# Tuning a minibinder against a Bacillaceae thiamine phosphate synthase/TenI protein

The target was a thiamine phosphate synthase/TenI domain-containing protein from Bacillaceae.

Target sequence: MIHAVTDGSGLPDHIEKKIISISPVVDAVCIREKQLSAKEFSIKVIRLMNHGVPPEKLILHSSPELADFFPVLGVHFTEFDERLSAFKHAHPDKLAGRSVHSVSSAQKAEADGADYLYFGHVFATKSKTGLKERGLDALHEAAAAVSVPVIAIGGIHHGNMTAVRQAGASGAAMISAFFN

Starting binder: DDDEDDELVDAFLEEYDSGGGRRRRRALRRKVRRFRAYLRANGVDLDDPENKKDIRRVMRKVLIAFLRKR

The predicted pose of the binder on its target:
Amino acid sequence: MIHAVTDGSGLPDHIEKKIISISPVVDAVCIREKQLSAKEFSIKVIRLMNHGVPPEKLILHSSPELADFFPVLGVHFTEFDERLSAFKHAHPDKLAGRSVHSVSSAQKAEADGADYLYFGHVFATKSKTGLKERGLDALHEAAAAVSVPVIAIGGIHHGNMTAVRQAGASGAAMISAFFN
Amino acid sequence: DDDEDDELVDAFLEEYDSGGGRRRRRALRRKVRRFRAYLRANGVDLDDPENKKDIRRVMRKVLIAFLRKR
Repeated sequence: MIHAVTDGSGLPDHIEKKIISISPVVDAVCIREKQLSAKEFSIKVIRLMNHGVPPEKLILHSSPELADFFPVLGVHFTEFDERLSAFKHAHPDKLAGRSVHSVSSAQKAEADGADYLYFGHVFATKSKTGLKERGLDALHEAAAAVSVPVIAIGGIHHGNMTAVRQAGASGAAMISAFFN
Repeated sequence: DDDEDDELVDAFLEEYDSGGGRRRRRALRRKVRRFRAYLRANGVDLDDPENKKDIRRVMRKVLIAFLRKR
């Protein structure tokens, strides 16, 4: 599985056009725009669909209320967002994803009804002091501990994809590979 | 806008197979009103011409999402 994750730049025109162009060749586009207000996020998501992105390709990050109104693929939740279980109960036909950073968190997310997990950061910690790179061993342990798909995130690109899959990931979520 | 939304729902139900009735029509009209209320509550200016255009265009996807709920 390949997910494109947006870069948090506010979905300027060139990113919107990139989303349109890649949507046929990825399994999902996760719209992750933490800087946008709910107003701005709603307008941008509406425009993506109006400009030809199939709603069934969209995962809306942290926006379960907006997702209620569209035939989107699902919603992705941060590790401690308590809304996942209620969302899954209300929308059993949509995917509920969760970001996790440990085996115990992966197991809890699965028990809470998550349909898939983002596990990371696998490689991304070297740019910040004090942040931990999880590494391929931790990815393997998380993937082995749950039955739902574990999607690797953080520093993933075409050059390390084979190693990610060999560690047991069902796929990757990538930002820079699509949006830089 | 309520009248235009009601007409959109009616046209959609005519195009959609005749399995829906008056309760389904009322439920779809409520869904459309809830969607507009959600946008307004989050600060979207529903009178802005670009927002009106975008919302009208996407409204069919709102109706499809409602019908996919069982």

All structures and binding effects described here come from computation, and none was measured.

## The loop after helix 2 and the face of helix 3

The G43S/V44L/R57K/K69N mutant showed sharply reduced predicted binding. In the starting binder, loop residue Val44 rested against the target's Lys39 and Ile43, Arg57 hydrogen-bonded to target Asn50, and Lys69 formed a salt bridge with target Asp68. The mutant could not be placed reliably, leaving the cause unclear.

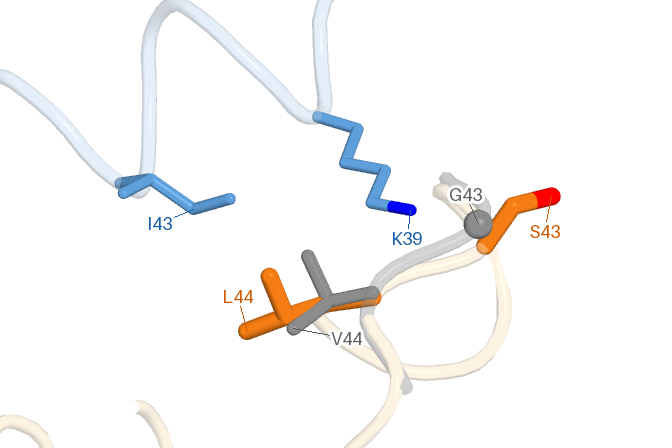
V44L and G43S near target Lys39 and Ile43, with old side chains gray, new ones orange and target residues blue. In every panel, a dashed line is a polar contact in that particular model; the text goes by what most predictions agree on, which may be fewer bonds.

Introduced into the starting binder, L39I, D54S and R57M lowered the predicted affinity. Ile39 only grazed the target's Ile46, which leucine had pressed against. Ser54 traded a salt bridge with target Arg47 for a hydrogen bond to Asn50, while Met57 lost arginine's bond to that residue's backbone. The losses may have added up.

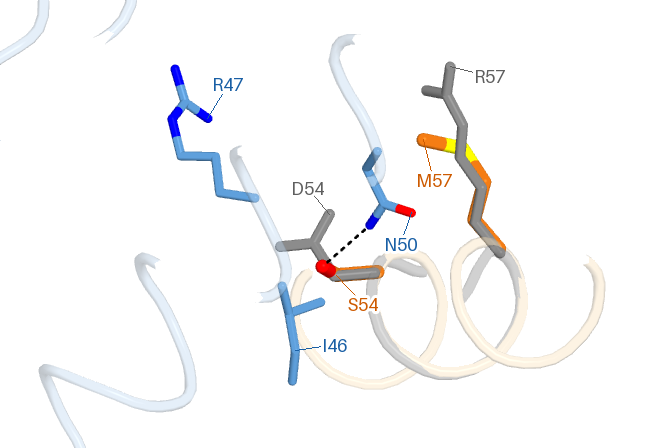
D54S and R57M beside target Ile46, Arg47 and Asn50.

## Around the target's Phe69 and Phe70

For K31L, N42A, V62L and A65G, the computed change in binding was an increase, making this mutant the running best. Binder Leu62 reached both of the target's Phe69 and Phe70, where valine had met only Phe70. Leu31 gave up lysine's bonds to target Asp68 but stayed against Phe69. Ala42 gained a backbone hydrogen bond with target Lys39, and Gly65 largely let go of Phe70 and Pro71. Leucines suit an aromatic patch, though no single change could claim the gain.

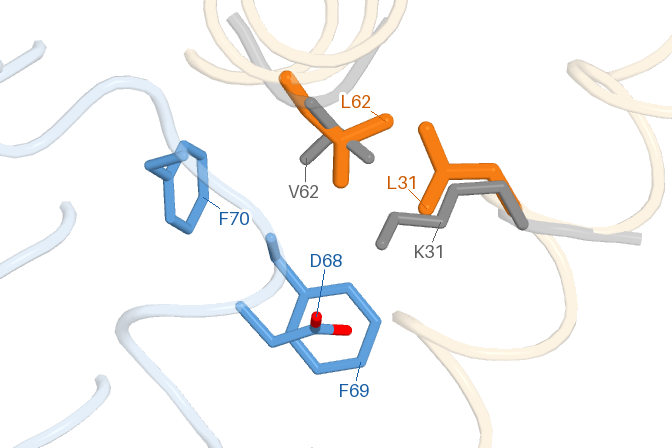
V62L and K31L with target Asp68, Phe69 and Phe70.

The model said R34K, L39A, D54F and L62R greatly weakened the interface, and the binder shifted position. Its Lys34 lost arginine's salt bridge to target Asp68, which Arg62 now paired with after leaving the two phenylalanines. Ala39 hardly reached target Ile46, while Phe54 lay across Ile46, Met49 and Asn50. The new contacts apparently could not replace the old fit.

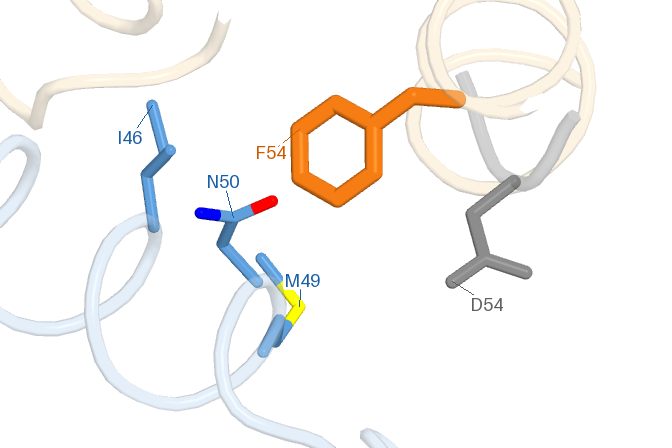
D54F near target Ile46, Met49 and Asn50, with the old binder overlaid on the new pose.

The V9T/A27Q/K61I mutant showed essentially unchanged predicted binding and was not kept. Binder positions 9 and 27 made no lasting contact. Ile61 stayed against target Met49 and exchanged Pro55 for Pro71, seemingly an even trade.

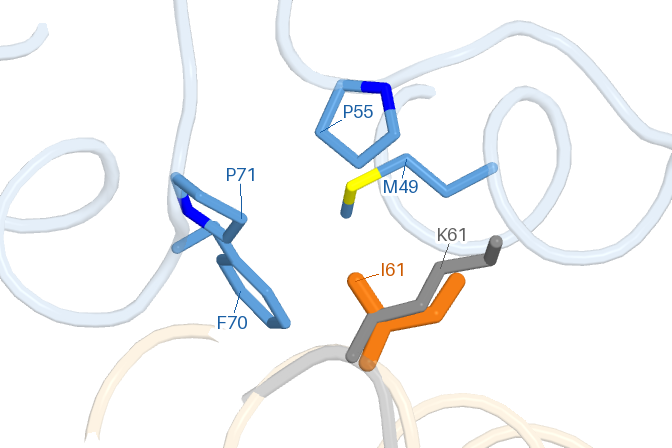
K61I among target Met49, Pro55, Phe70 and Pro71.

Added to the running best, V44F, R57K, L62I and K69R compromised the predicted affinity. Arg69 left the target's Asp68 for Asp93 and remained near the like-charged Lys94. Lys57 and Ile62 kept their partners, and Phe44 added target Ser42. Elsewhere, binder Phe35 and Leu39 both lost target Ile46, perhaps a sign of looser central packing.

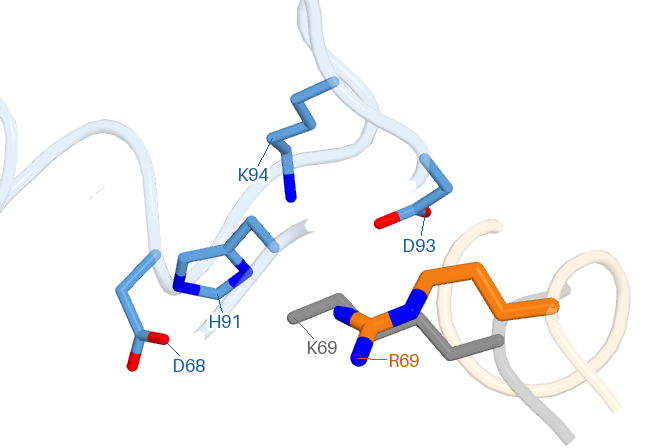
K69R with target Asp68, His91, Asp93 and Lys94.

With F35Q, A42G and R68S, computed binding fell steeply and no dependable complex emerged. Binder Phe35 had spanned the target's Ile46, Phe69 and Phe70, a greasy surface that polar glutamine probably suits poorly. However, Gly42 could also have loosened helix 2, and Ser68 removed the charge that had paired with target Glu56.

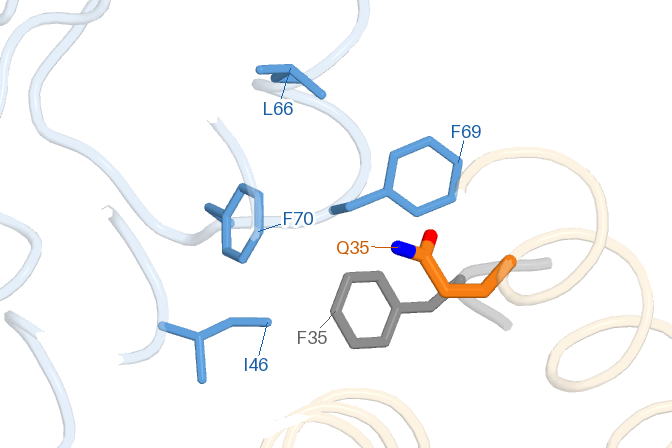
F35Q with target Ile46, Leu66, Phe69 and Phe70.

## Along the target helix from Lys39 to Asn50

According to the model, S18P, N51Y and K61I strengthened the interface, and this mutant became the running best. Binder Tyr51 lay against the target's Lys39 and Ile43, whereas asparagine had only brushed Ile43. Ile61 retained target Met49, and Pro18 made no steady contact. Binder Tyr38 and Glu50 gained hydrogen bonds to target Ser42 and Arg47, respectively, although Arg68 lost its salt bridge. Since K61I had appeared in a neutral mutant, the tyrosine was a plausible but unproven contributor.

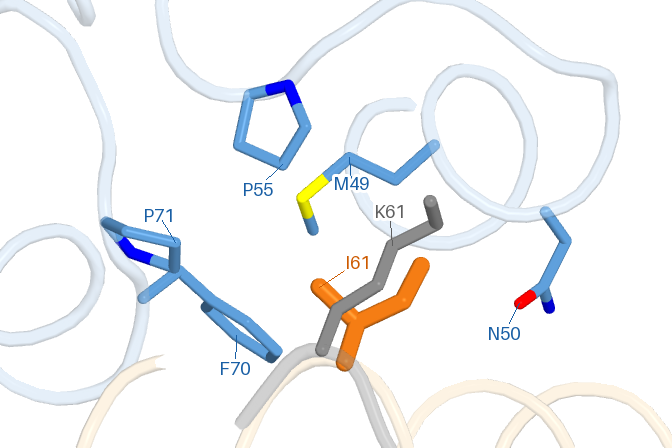
K61I beside target Met49, Asn50, Pro55, Phe70 and Pro71.

The D10E/V58A/R70Q mutant showed about the same predicted binding and was set aside. Binder positions 10 and 70 stayed clear of the target. Ala58 lost valine's packing against target Met49 and Asn50 but held Ile46 and Phe70. Binder Ile61 now touched Phe70 too, possibly compensating.

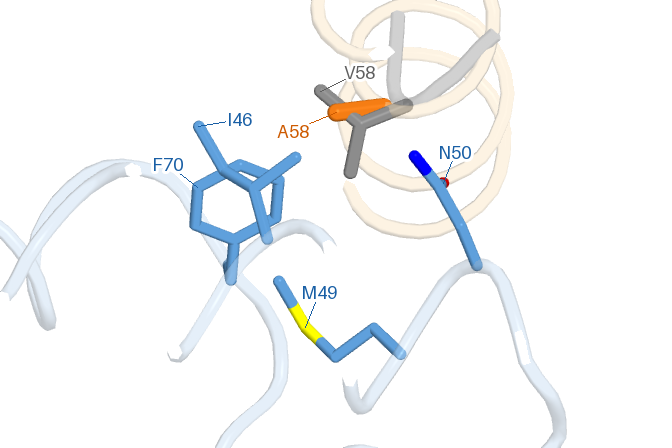
V58A facing target Ile46, Met49, Asn50 and Phe70.

Introduced together, R34Q, Y38I and V58L left the predicted affinity far lower, with no trustworthy binding arrangement. Gln34 lacked the charge to pair with target Asp68. Ile38 lacked the hydroxyl for target Ser42 and the ring that had covered Glu65, Leu66 and Phe69. Leu58 may also have crowded a site that accepted valine and alanine.

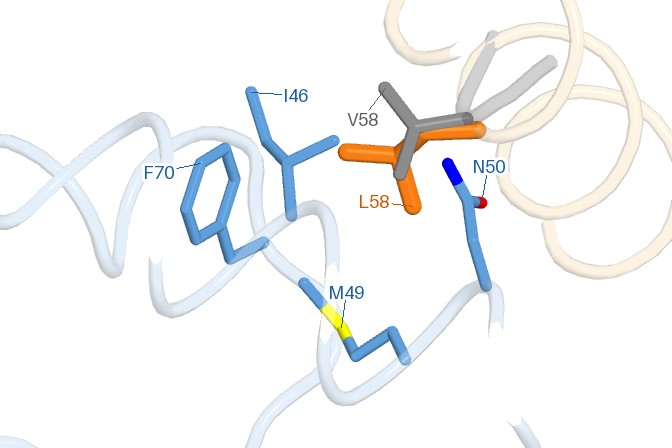
V58L facing target Ile46, Met49, Asn50 and Phe70.

For L8V, R57K, L62V and R68A, the computed change in binding was negligible, so the running best stood. Lys57 preserved the bond to target Asn50, and binder positions 8 and 68 had little contact to lose. Val62 withdrew from target Phe69, suggesting that leucine's extra reach was dispensable in this setting.

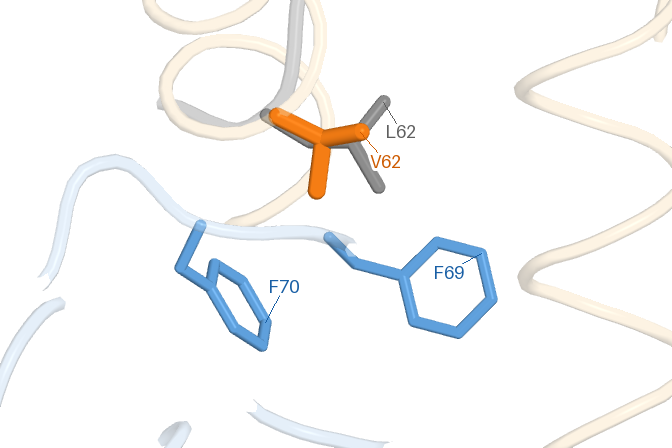
L62V next to target Phe69 and Phe70.

The model found that E7A, G20A and V58A left the interface about as strong, and they were not adopted. Only Ala58 touched the target, again at Ile46 and Phe70, this time without the backbone bond to Asn50. Shrinking this side chain appeared to cost little.

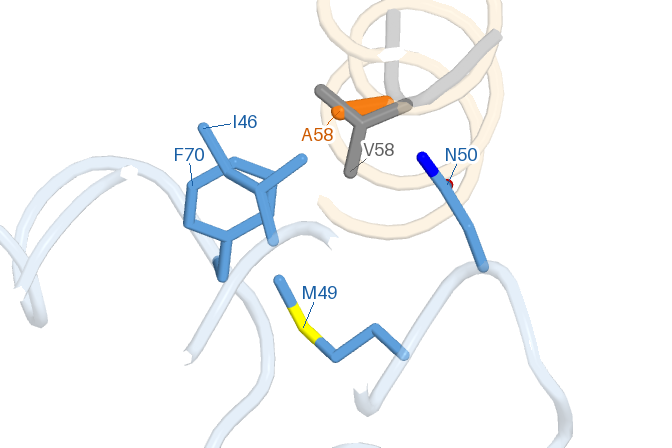
V58A with target Ile46, Met49, Asn50 and Phe70.

The R34A/D54Q/R57K/L62M mutant showed similar predicted binding and was not carried forward. Ala34 and Gln54 gave up salt bridges to the target's Asp68 and Arg47, but kept contact with Phe69 and Asn50, respectively. Lys57 still bonded to Asn50, and Met62 covered both phenylalanines. Neither salt bridge seemed essential, perhaps because exposed charges are nearly as content in water.

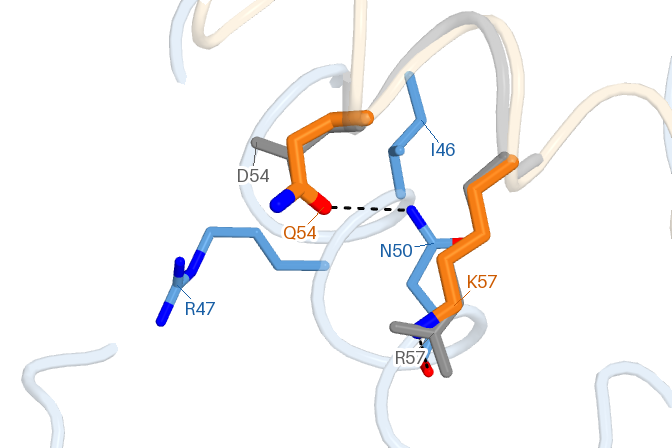
D54Q and R57K near target Ile46, Arg47 and Asn50.

Placed in the running best, F35I, D54Y, R57Y and V58W severely compromised the predicted affinity. The complex was too uncertain for contacts to be read. Three large rings now stood where the binder's helix 3 had met target Asn50, plausibly overcrowding it, while position 35 lost its own ring.

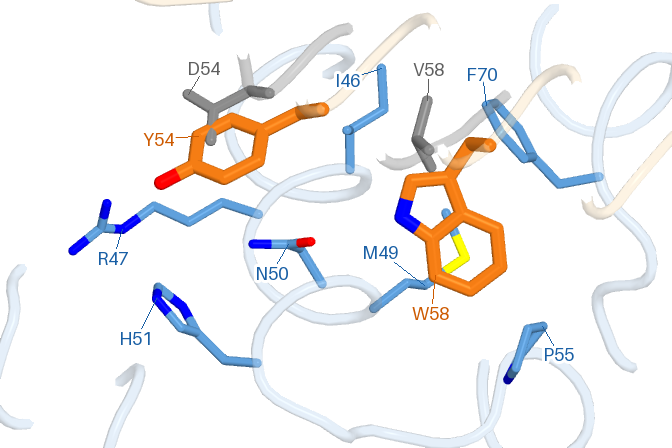
V58W and D54Y with target Ile46, Arg47, Met49, Asn50 and Phe70.

## Loop residue 44 and the target's Lys39 and Ile43

With F35S, V44W, D54L and L62V, computed binding dropped heavily. Ser35 kept only target Phe69, losing Ile46 and Phe70, and Val62 kept only Phe70. Leu54 left target Arg47 and Asn50 for Ile46. Trp44 added a hydrogen bond to target Ser42, but binder Tyr38 lost its own. Since L62V had been tolerated before, the other changes were likelier causes.

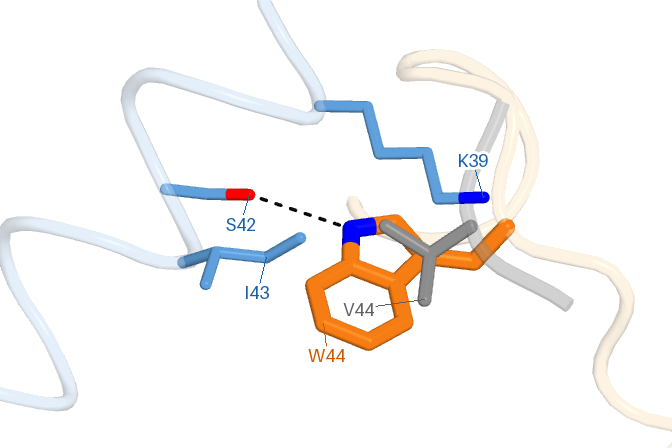
V44W beside target Lys39, Ser42 and Ile43.

The model said A42E, V44M and Y51N left the interface roughly intact, and the running best stayed. Met44 kept valine's partners, while Asn51 gave up most of tyrosine's contact. Glu42 leaned on target Lys39 and hydrogen-bonded to Ser42, which may have offset that loss.

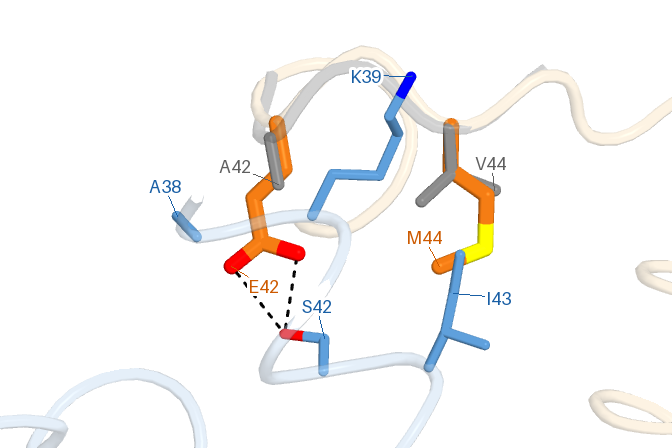
A42E and V44M with target Ala38, Lys39, Ser42 and Ile43.

The V44A/R57Y/I61T mutant showed little change in predicted binding and was not retained. Ala44 held target Lys39 but lost Ile43, Tyr57 rested on target Asn50 without a hydrogen bond, and Thr61 moved from target Met49 to Phe70. All three positions seemed to have some latitude.

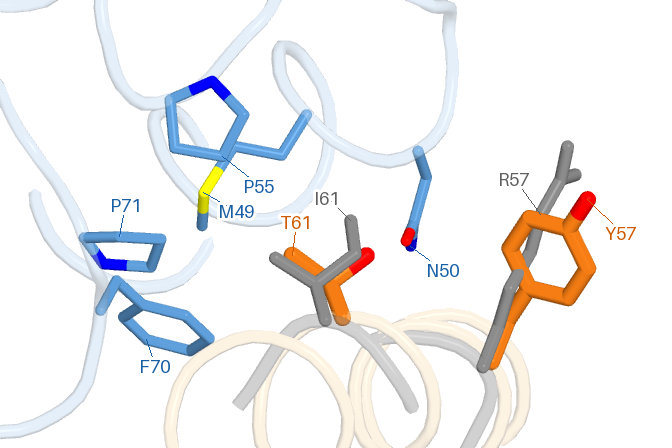
I61T and R57Y near target Met49, Asn50 and Phe70.

## What this target wants from a binder

The best design overall carried S18P, K31L, N42A, N51Y, K61I, V62L and A65G. It was predicted to bind better than the start, through a confidently modelled interface.

Final binder: DDDEDDELVDAFLEEYDPGGGRRRRRALRRLVRRFRAYLRAAGVDLDDPEYKKDIRRVMRILLIGFLRKR

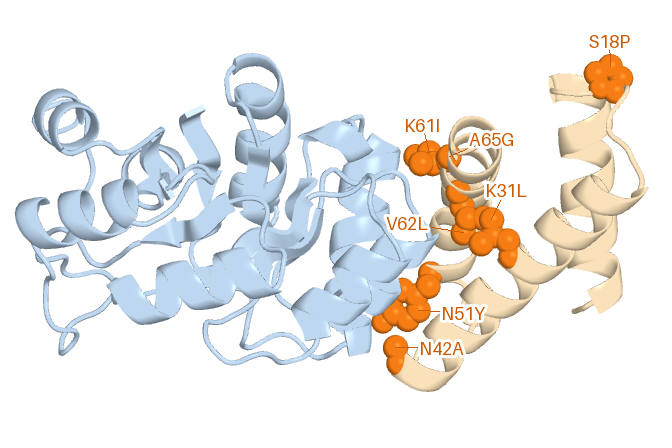
The final complex, with the target pale blue, the binder pale orange and the changed side chains as orange spheres.

The predictions favored covering the target's Ile46, Phe69 and Phe70 with nonpolar side chains. On the binder's helix 2, that meant keeping Phe35, Tyr38 and Leu39. Every mutant that replaced one fared worse, though always alongside other changes.

On helix 3, they favored a small residue at 58, valine or alanine, and a hydrophobic one at 62, where leucine, valine and methionine were all tolerated. Position 54 did best with aspartate or glutamine facing target Asn50. Tyr51 and Val44 covered target Lys39 and Ile43, but both proved replaceable, as did the residues at 57 and 61 and the salt bridges from 34 and 54.

The features to avoid, each seen only in combination, were bulky hydrophobic residues at 54, anything larger than valine at 58, arginine at 62 and aromatic rings at 44.